The target is a DUF1990 domain-containing protein from Owenweeksia hongkongensis, possibly a single domain of it. Its binding site is a hydrophobic patch formed by a helix, strands and loops, with several lysines around the edge.

The target sequence is: MFKYILLTCAAISFAGGPTHDPEDIDFSRVKGKKVVKLLHGYDLESAADIAALAPSCYEDNDSLSYQSHTKVMEVDAEIDEVWSTYKSISPTEDNQNKVRFGLLFSPDPNKLSYSADSYDGIKEGQIVFWNLKFVMGLVKIPVGQKIMEVNDEEKFIKICYLAQGKSHGTQYIQLYPEEDGKTKIIHYTRYKSASKFRDKRLYPMFHNKAITEFHEDVIHKVMEKNESEEEDNETLSSK

The starting design, a helical minibinder of 69 residues, is: MARRRLTESEIEELRALAEFLEQHSPPGRILRRLLRGPSDPEDIARAARAVRRYARRHPELLEEFAELI

All structures and outcomes here are computational predictions, and none has been tested experimentally. Each variant is built from, and compared with, the best design up to that point, called the parent sequence.

What happens with R56S and F65Q, when the binder's Arg56 in helix 3 lies against target Leu138 and its Phe65 in helix 4 meets target Val139 and Phe206? The result is a large predicted loss, and the parent sequence stays. The variant cannot be placed reliably on the target. Losing an aromatic ring from a hydrophobic contact is a plausible cause, though the shorter side chain at 56 may contribute.

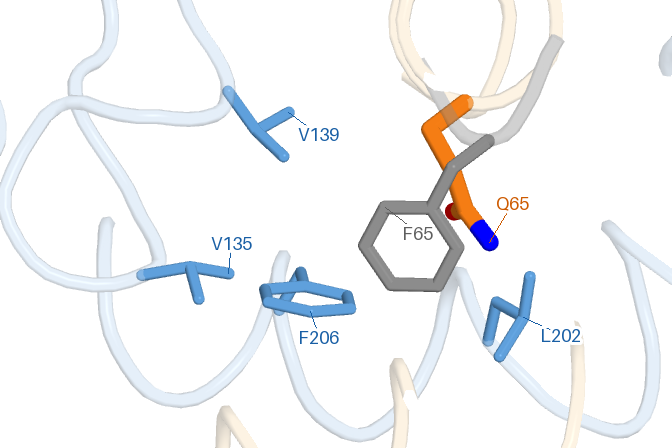
F65Q is shown with target Val135, Val139, Leu202 and Phe206; in the close-ups, the old side chain is gray, the new one orange and the target's residues blue. Each close-up shows one of several predicted models, with close polar atoms joined by dashes; the text follows the consensus of the predictions, so the two can differ.

How does I69V fare, given that the binder's terminal Ile69 rests on target Ile141, Leu202 and Phe206? Predicted binding is about the same, so Ile69 is kept. Valine holds on to Ile141 and Phe206, trades Leu202 for Phe134 and makes a backbone hydrogen bond to Arg198, while binder Glu67 loses its salt bridge to target Lys166. A slightly smaller hydrophobic residue seems acceptable here.

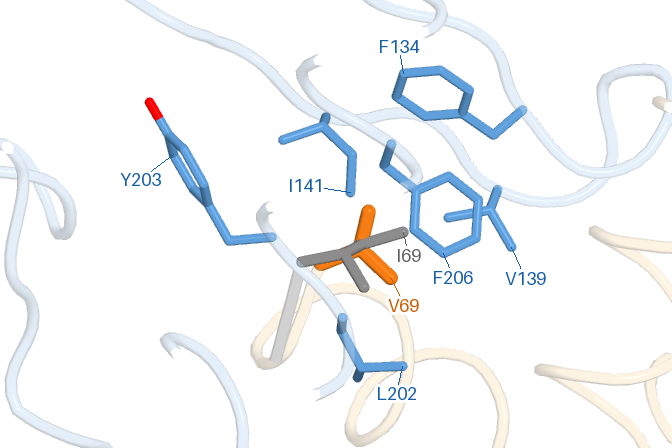
I69V is shown with target Phe134, Val139, Ile141, Leu202, Tyr203 and Phe206.

Binder Ser9 in helix 1 hydrogen-bonds to target Lys209, and Leu68 in helix 4 touches target Leu202. What do S9D and L68A do? Together they are predicted to strengthen binding, and both are carried forward. Asp9 forms salt bridges with target Lys98 and Lys209, and Ala68 makes a backbone-to-backbone hydrogen bond with target Asp199. A negative charge should suit the lysines, and a small side chain may let the backbones approach, but either substitution could account for the gain.

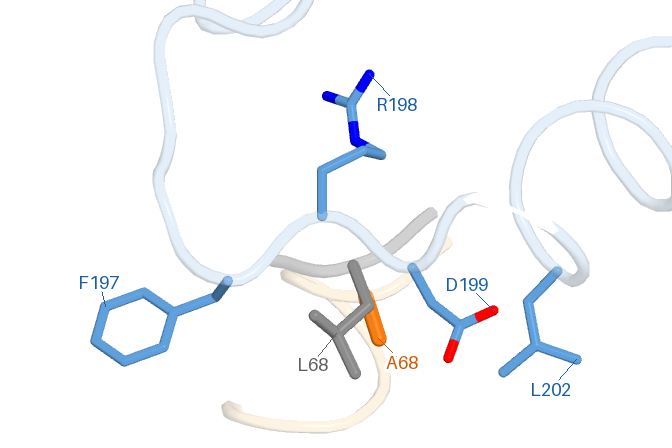
L68A is shown with target Phe197, Arg198, Asp199 and Leu202.

What follows from L14H and E67D, where binder Leu14 contacts target Val135 and Met136, and Glu67 pairs with target Lys166 while touching Phe197? The variant scores above the parent sequence and replaces it. His14 keeps the leucine's partners, and Asp67 keeps the salt bridge but leaves Phe197. Binder Arg52 gains target Val135, while Glu63 loses its salt bridge to target Lys34. These contacts do not clearly explain the improvement.

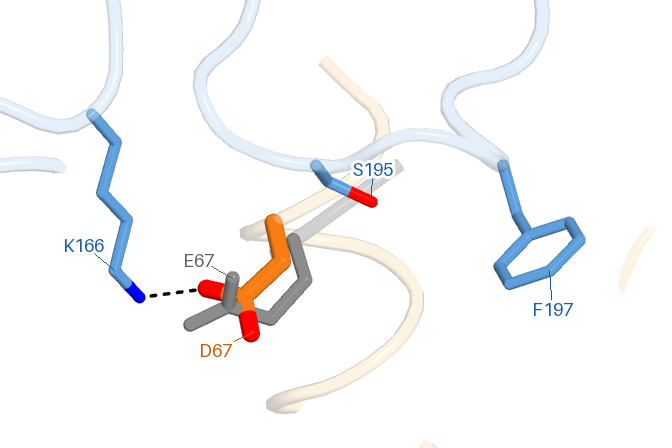
E67D is shown with target Lys166, Ser195 and Phe197.

Binder Glu10 lies against target Met136, Arg52 against Val135 and Leu138, and Arg56 against Leu138. What is the effect of E10Q, R52K and R56L? Predicted binding is weaker, and the substitutions are dropped. Gln10 and Leu56 retain the old partners, but Lys52 reaches only Leu138, and binder Asp67 fits less closely against target Lys166. Reduced packing or the lost negative charge at 10 could be responsible.

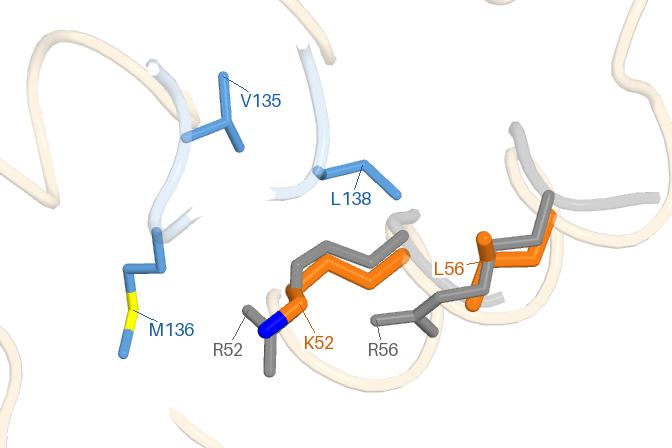
R52K and R56L are shown with target Val135, Met136 and Leu138.

What about E10F alone, which puts an aromatic ring where the binder's glutamate touches target Met136? This variant is expected to be a weaker binder, so Glu10 stays. Phe10 still touches Met136, and binder His24 picks up target Phe197, leaving no obvious explanation in the contacts. Perhaps an acid suits this lysine-bordered site better, even without a salt bridge of its own.

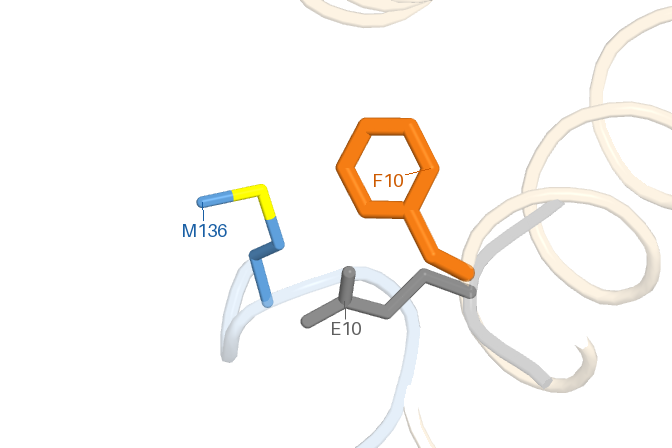
E10F is shown with target Met136.

How do A16I, R56M and I69R compare, when binder Ala16 sits against target Met205 and Phe206, Arg56 against Leu138, and Ile69 against Ile141, Leu202 and Phe206? The variant scores far below the parent sequence and is discarded. Ile16 touches only Met205, Met56 stays on Leu138, and Arg69 abandons the hydrophobic patch for target Lys166. A charge is probably a poor fit for that patch, although the extra bulk at 16 may also keep helix 1 from settling.

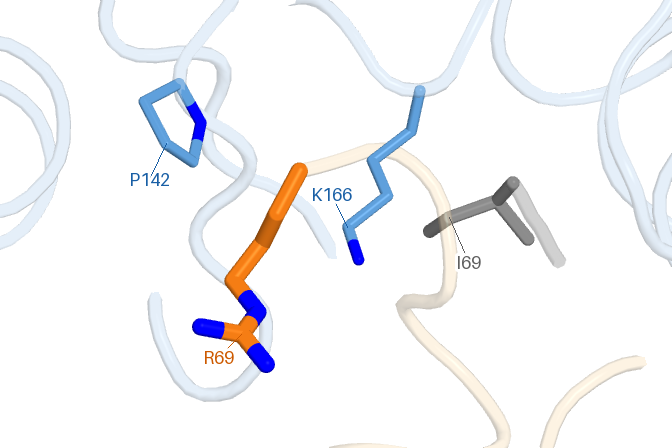
I69R is shown with target Pro142 and Lys166, with the old binder laid onto the new pose.

Binder Glu13 forms a salt bridge with target Lys98, hydrogen-bonds to the backbone of Val135, and nestles among Phe134, Val135, Phe206 and Lys209. Ala68 only grazes target Asp199, Leu202 and Tyr203. What do E13Y and A68E bring? They cause a large predicted loss and are not kept. The binder shifts, with Tyr13 against target Val135, Leu138 and Val139, and Glu68 hydrogen-bonded to Ser195 and, through a backbone bond, Arg198. Binder Asp9, Glu10 and His14 each lose a partner. Removing the carboxylate at 13 may unmoor helix 1, though this variant does not isolate that effect.

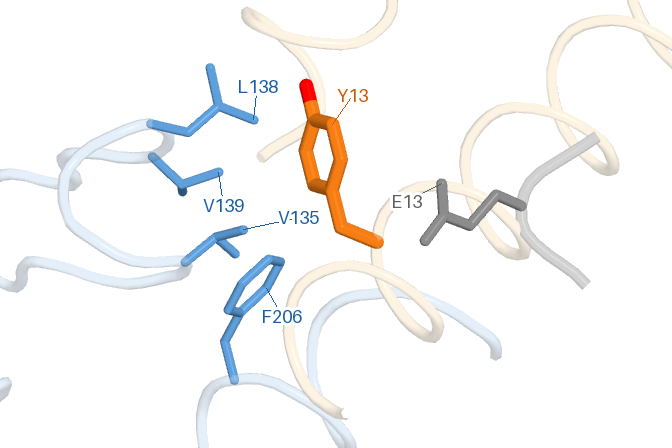
E13Y is shown with target Val135, Leu138, Val139 and Phe206, with the old binder laid onto the new pose.

What does A66P do in helix 4, where the binder's alanine just brushes target Val139 and Ile141? It is predicted to weaken binding, and Ala66 remains. The binder moves, bringing Pro66 against target Arg198, Leu202, Tyr203 and Phe206. New backbone hydrogen bonds appear, but binder Ala16 loses target Met205, Arg52 loses Val135, and Asp67 loses its salt bridge to Lys166. Proline lacks the backbone NH that a helix uses, so it may distort this segment.

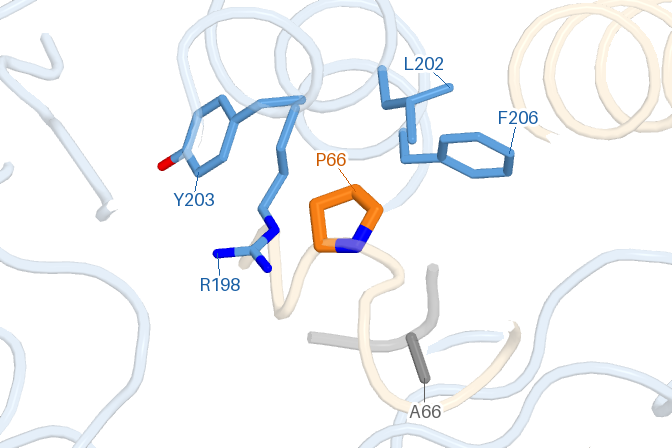
A66P is shown with target Arg198, Leu202, Tyr203 and Phe206, with the old binder laid onto the new pose.

Binder Glu13 bonds to target Lys98 and the Val135 backbone, and His14 lies on Val135 and Met136. How does the design respond to E13I and H14V? Predicted binding is much weaker, so the parent sequence stands. No dependable binding arrangement emerges. Isoleucine cannot make glutamate's polar bonds, and adjacent beta-branched residues may also destabilize helix 1.

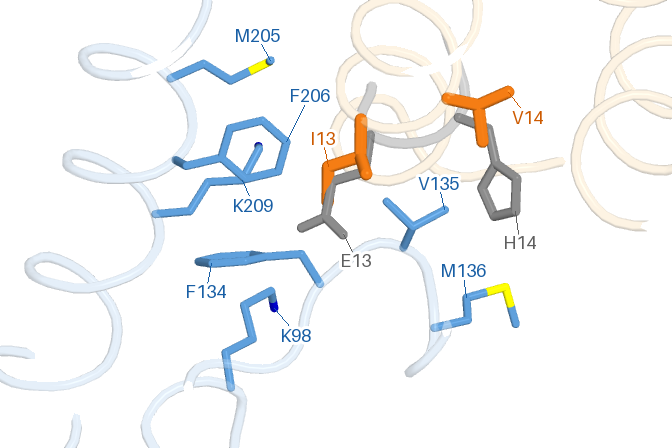
E13I and H14V are shown with target Lys98, Phe134, Val135, Met136, Met205, Phe206 and Lys209.

What comes of E13L, A55N and F65E? In the binder, Glu13 holds target Lys98 and Val135, Ala55 in helix 3 skims Leu138, and Phe65 covers Val139, Leu202 and Phe206. The variant scores far below the parent sequence and is set aside. Its position on the target is too uncertain to assign contacts. Leucine favors helices yet lacks the carboxylate, while Glu65 puts a charge at a hydrophobic contact, so either could be costly, and Asn55 cannot be excluded.

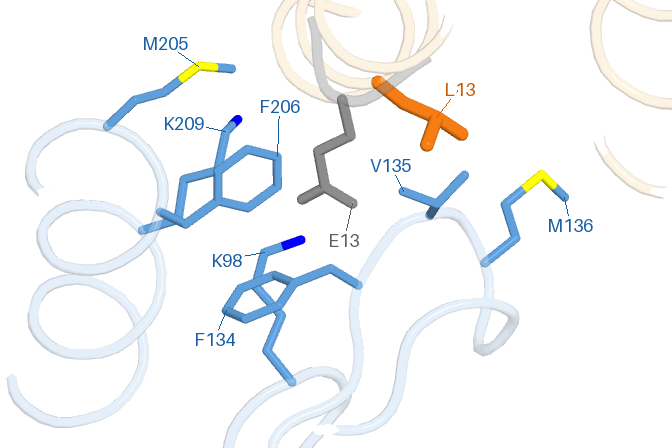
E13L is shown with target Lys98, Phe134, Val135, Met136, Met205, Phe206 and Lys209, with the variant laid onto the earlier design's pose.

Binder Glu12 pairs with target Lys209, while Ala2 in the opening loop and Glu19 in helix 1 have no lasting target contact in this parent sequence. Where do A2G, E12D and E19Q lead? They give a predicted gain, and all are carried forward. Asp12 keeps the salt bridge, Gln19 lightly touches target Arg201, and Gly2 remains free. Binder Glu63 regains its salt bridge with target Lys34, which may help, but no single substitution can be credited.

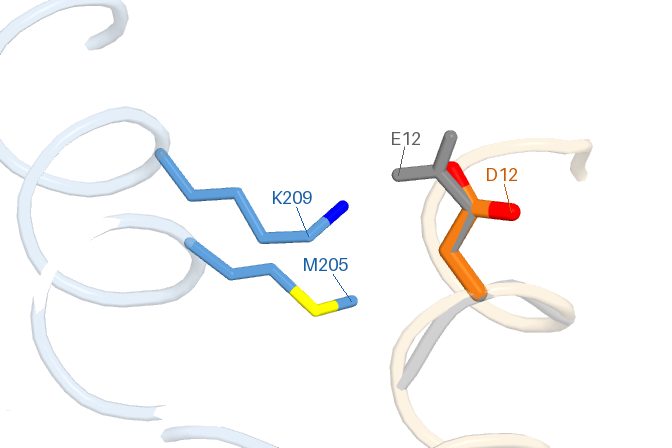
E12D is shown with target Met205 and Lys209.

What is the effect of P26E, at a position in the binder's helix 2 with no stable target contact? The variant is expected to be a stronger binder and becomes the parent sequence. Glu26 has no stable partner either, so direct contacts do not explain the result. The substitution may act through the binder's own fold or its overall charge.

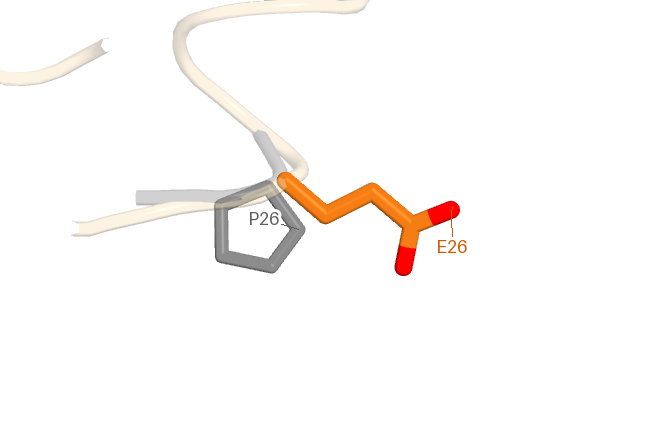
P26E is shown, with no target residue close enough to be drawn.

How does Q23A fare, given that Gln23 in the binder's helix 1 does not consistently reach the target? The variant scores level with the parent sequence, which is retained. Ala23 also stays clear of the interface, and since both residues suit a helix, there is probably little to gain or lose.

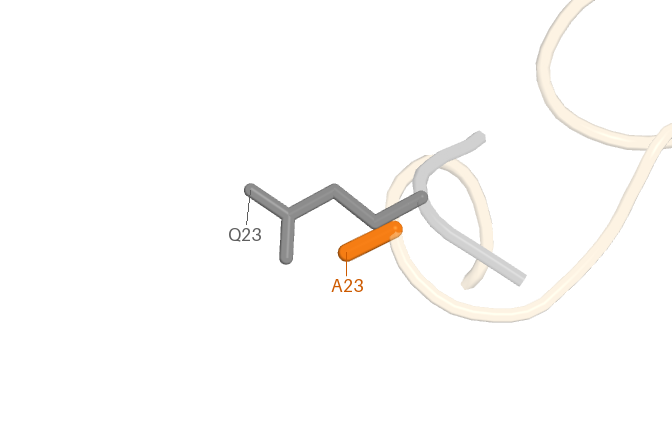
Q23A is shown, with no target residue close enough to be drawn.

Binder Glu10 touches target Met136, and Leu62 in helix 4 touches Leu138. What happens with E10Y and L62F? The pair is predicted to weaken binding greatly and is dropped. Tyr10 stays on Met136 and Phe62 reaches both Leu138 and Val139, but binder Ala16 loses target Met205. As with E10F, trading the acid for a ring may be costly, and the bulkier residue at 62 could disturb how the helices sit.

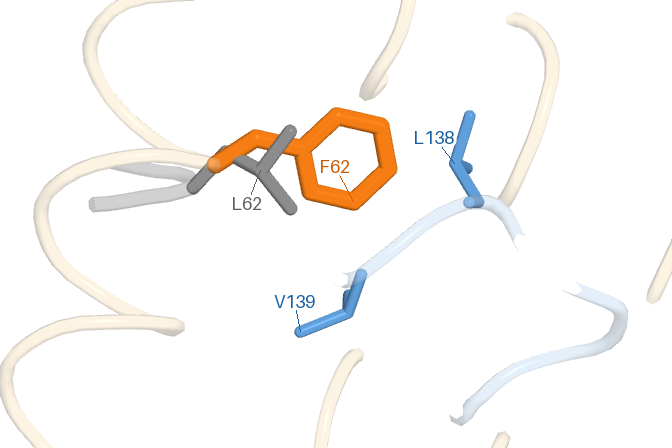
L62F is shown with target Leu138 and Val139.

What do M1L, D40P and R46E do, when binder Met1 and Asp40 in loops and Arg46 in helix 3 all lack a regular target partner? Predicted binding is essentially unchanged, and the parent sequence stays. The new residues also remain off the interface. The loop location may explain why this proline is tolerated.

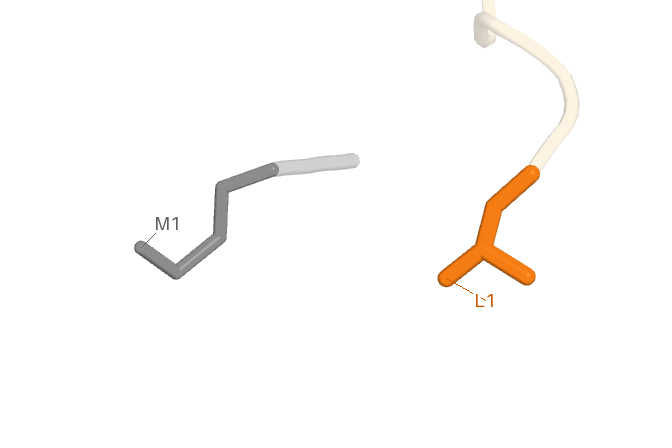
M1L is shown with the old binder laid onto the new pose and no target residue close enough to be drawn.

What do R3N, R29P and A45L do, when binder Arg3 in the opening loop, Arg29 in helix 2 and Ala45 in helix 3 likewise lack such a partner? The variant scores below the parent sequence and is not kept. None of the new residues engages the target, so the cause is probably indirect. Pro29 could disrupt its helix, or Leu45 could crowd the binder's fold.

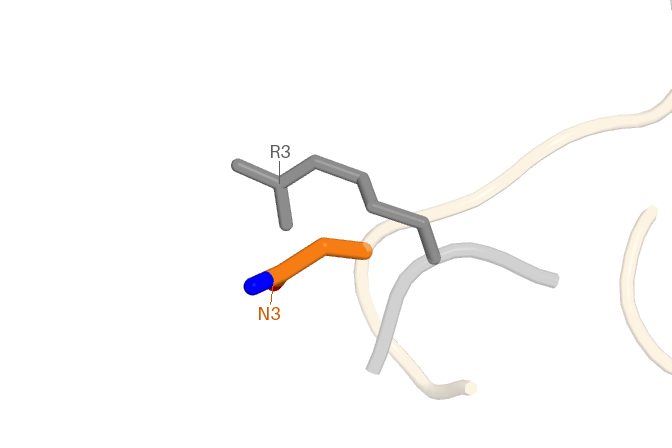
R3N is shown, with no target residue close enough to be drawn.

The best design overall carries A2G, S9D, E12D, L14H, E19Q, P26E, E67D and L68A. It is predicted to bind much more strongly than the starting design, and its interface is modelled with confidence.

Its sequence is: MGRRRLTEDEIDEHRALAQFLEQHSEPGRILRRLLRGPSDPEDIARAARAVRRYARRHPELLEEFADAI

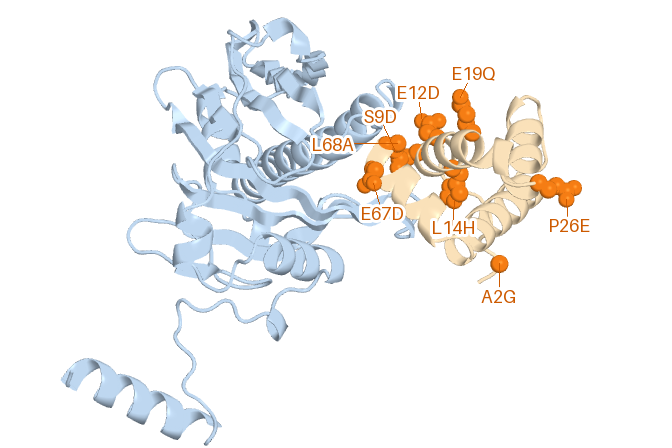
The final complex is shown with the target in pale blue, the binder in pale orange and the side chains that differ from the start as orange spheres.

The predictions favor a binder that covers this target's hydrophobic patch and meets the surrounding lysines with acids. On binder helix 1, Asp9, Asp12 and Glu13 engage target Lys98 and Lys209, with Glu13 also bonding to the Val135 backbone. On helix 4, Glu63 and Asp67 pair with target Lys34 and Lys166. The patch favors an aromatic residue at binder position 65, isoleucine or valine at 69, and apparently a small residue at 16, all against target Phe206. Binder Leu6, Glu10 and His14 cover target Met136, while Arg52, Arg56 and Leu62 surround Leu138.

The predictions argue against aromatic residues at binder position 10 and proline at 66. They also disfavor replacing Glu13 or Arg56, or putting polar or charged side chains at 65 or 69, although those substitutions appear only alongside others. Positions away from the target deserve attention too, since P26E gives a predicted gain without any new contact.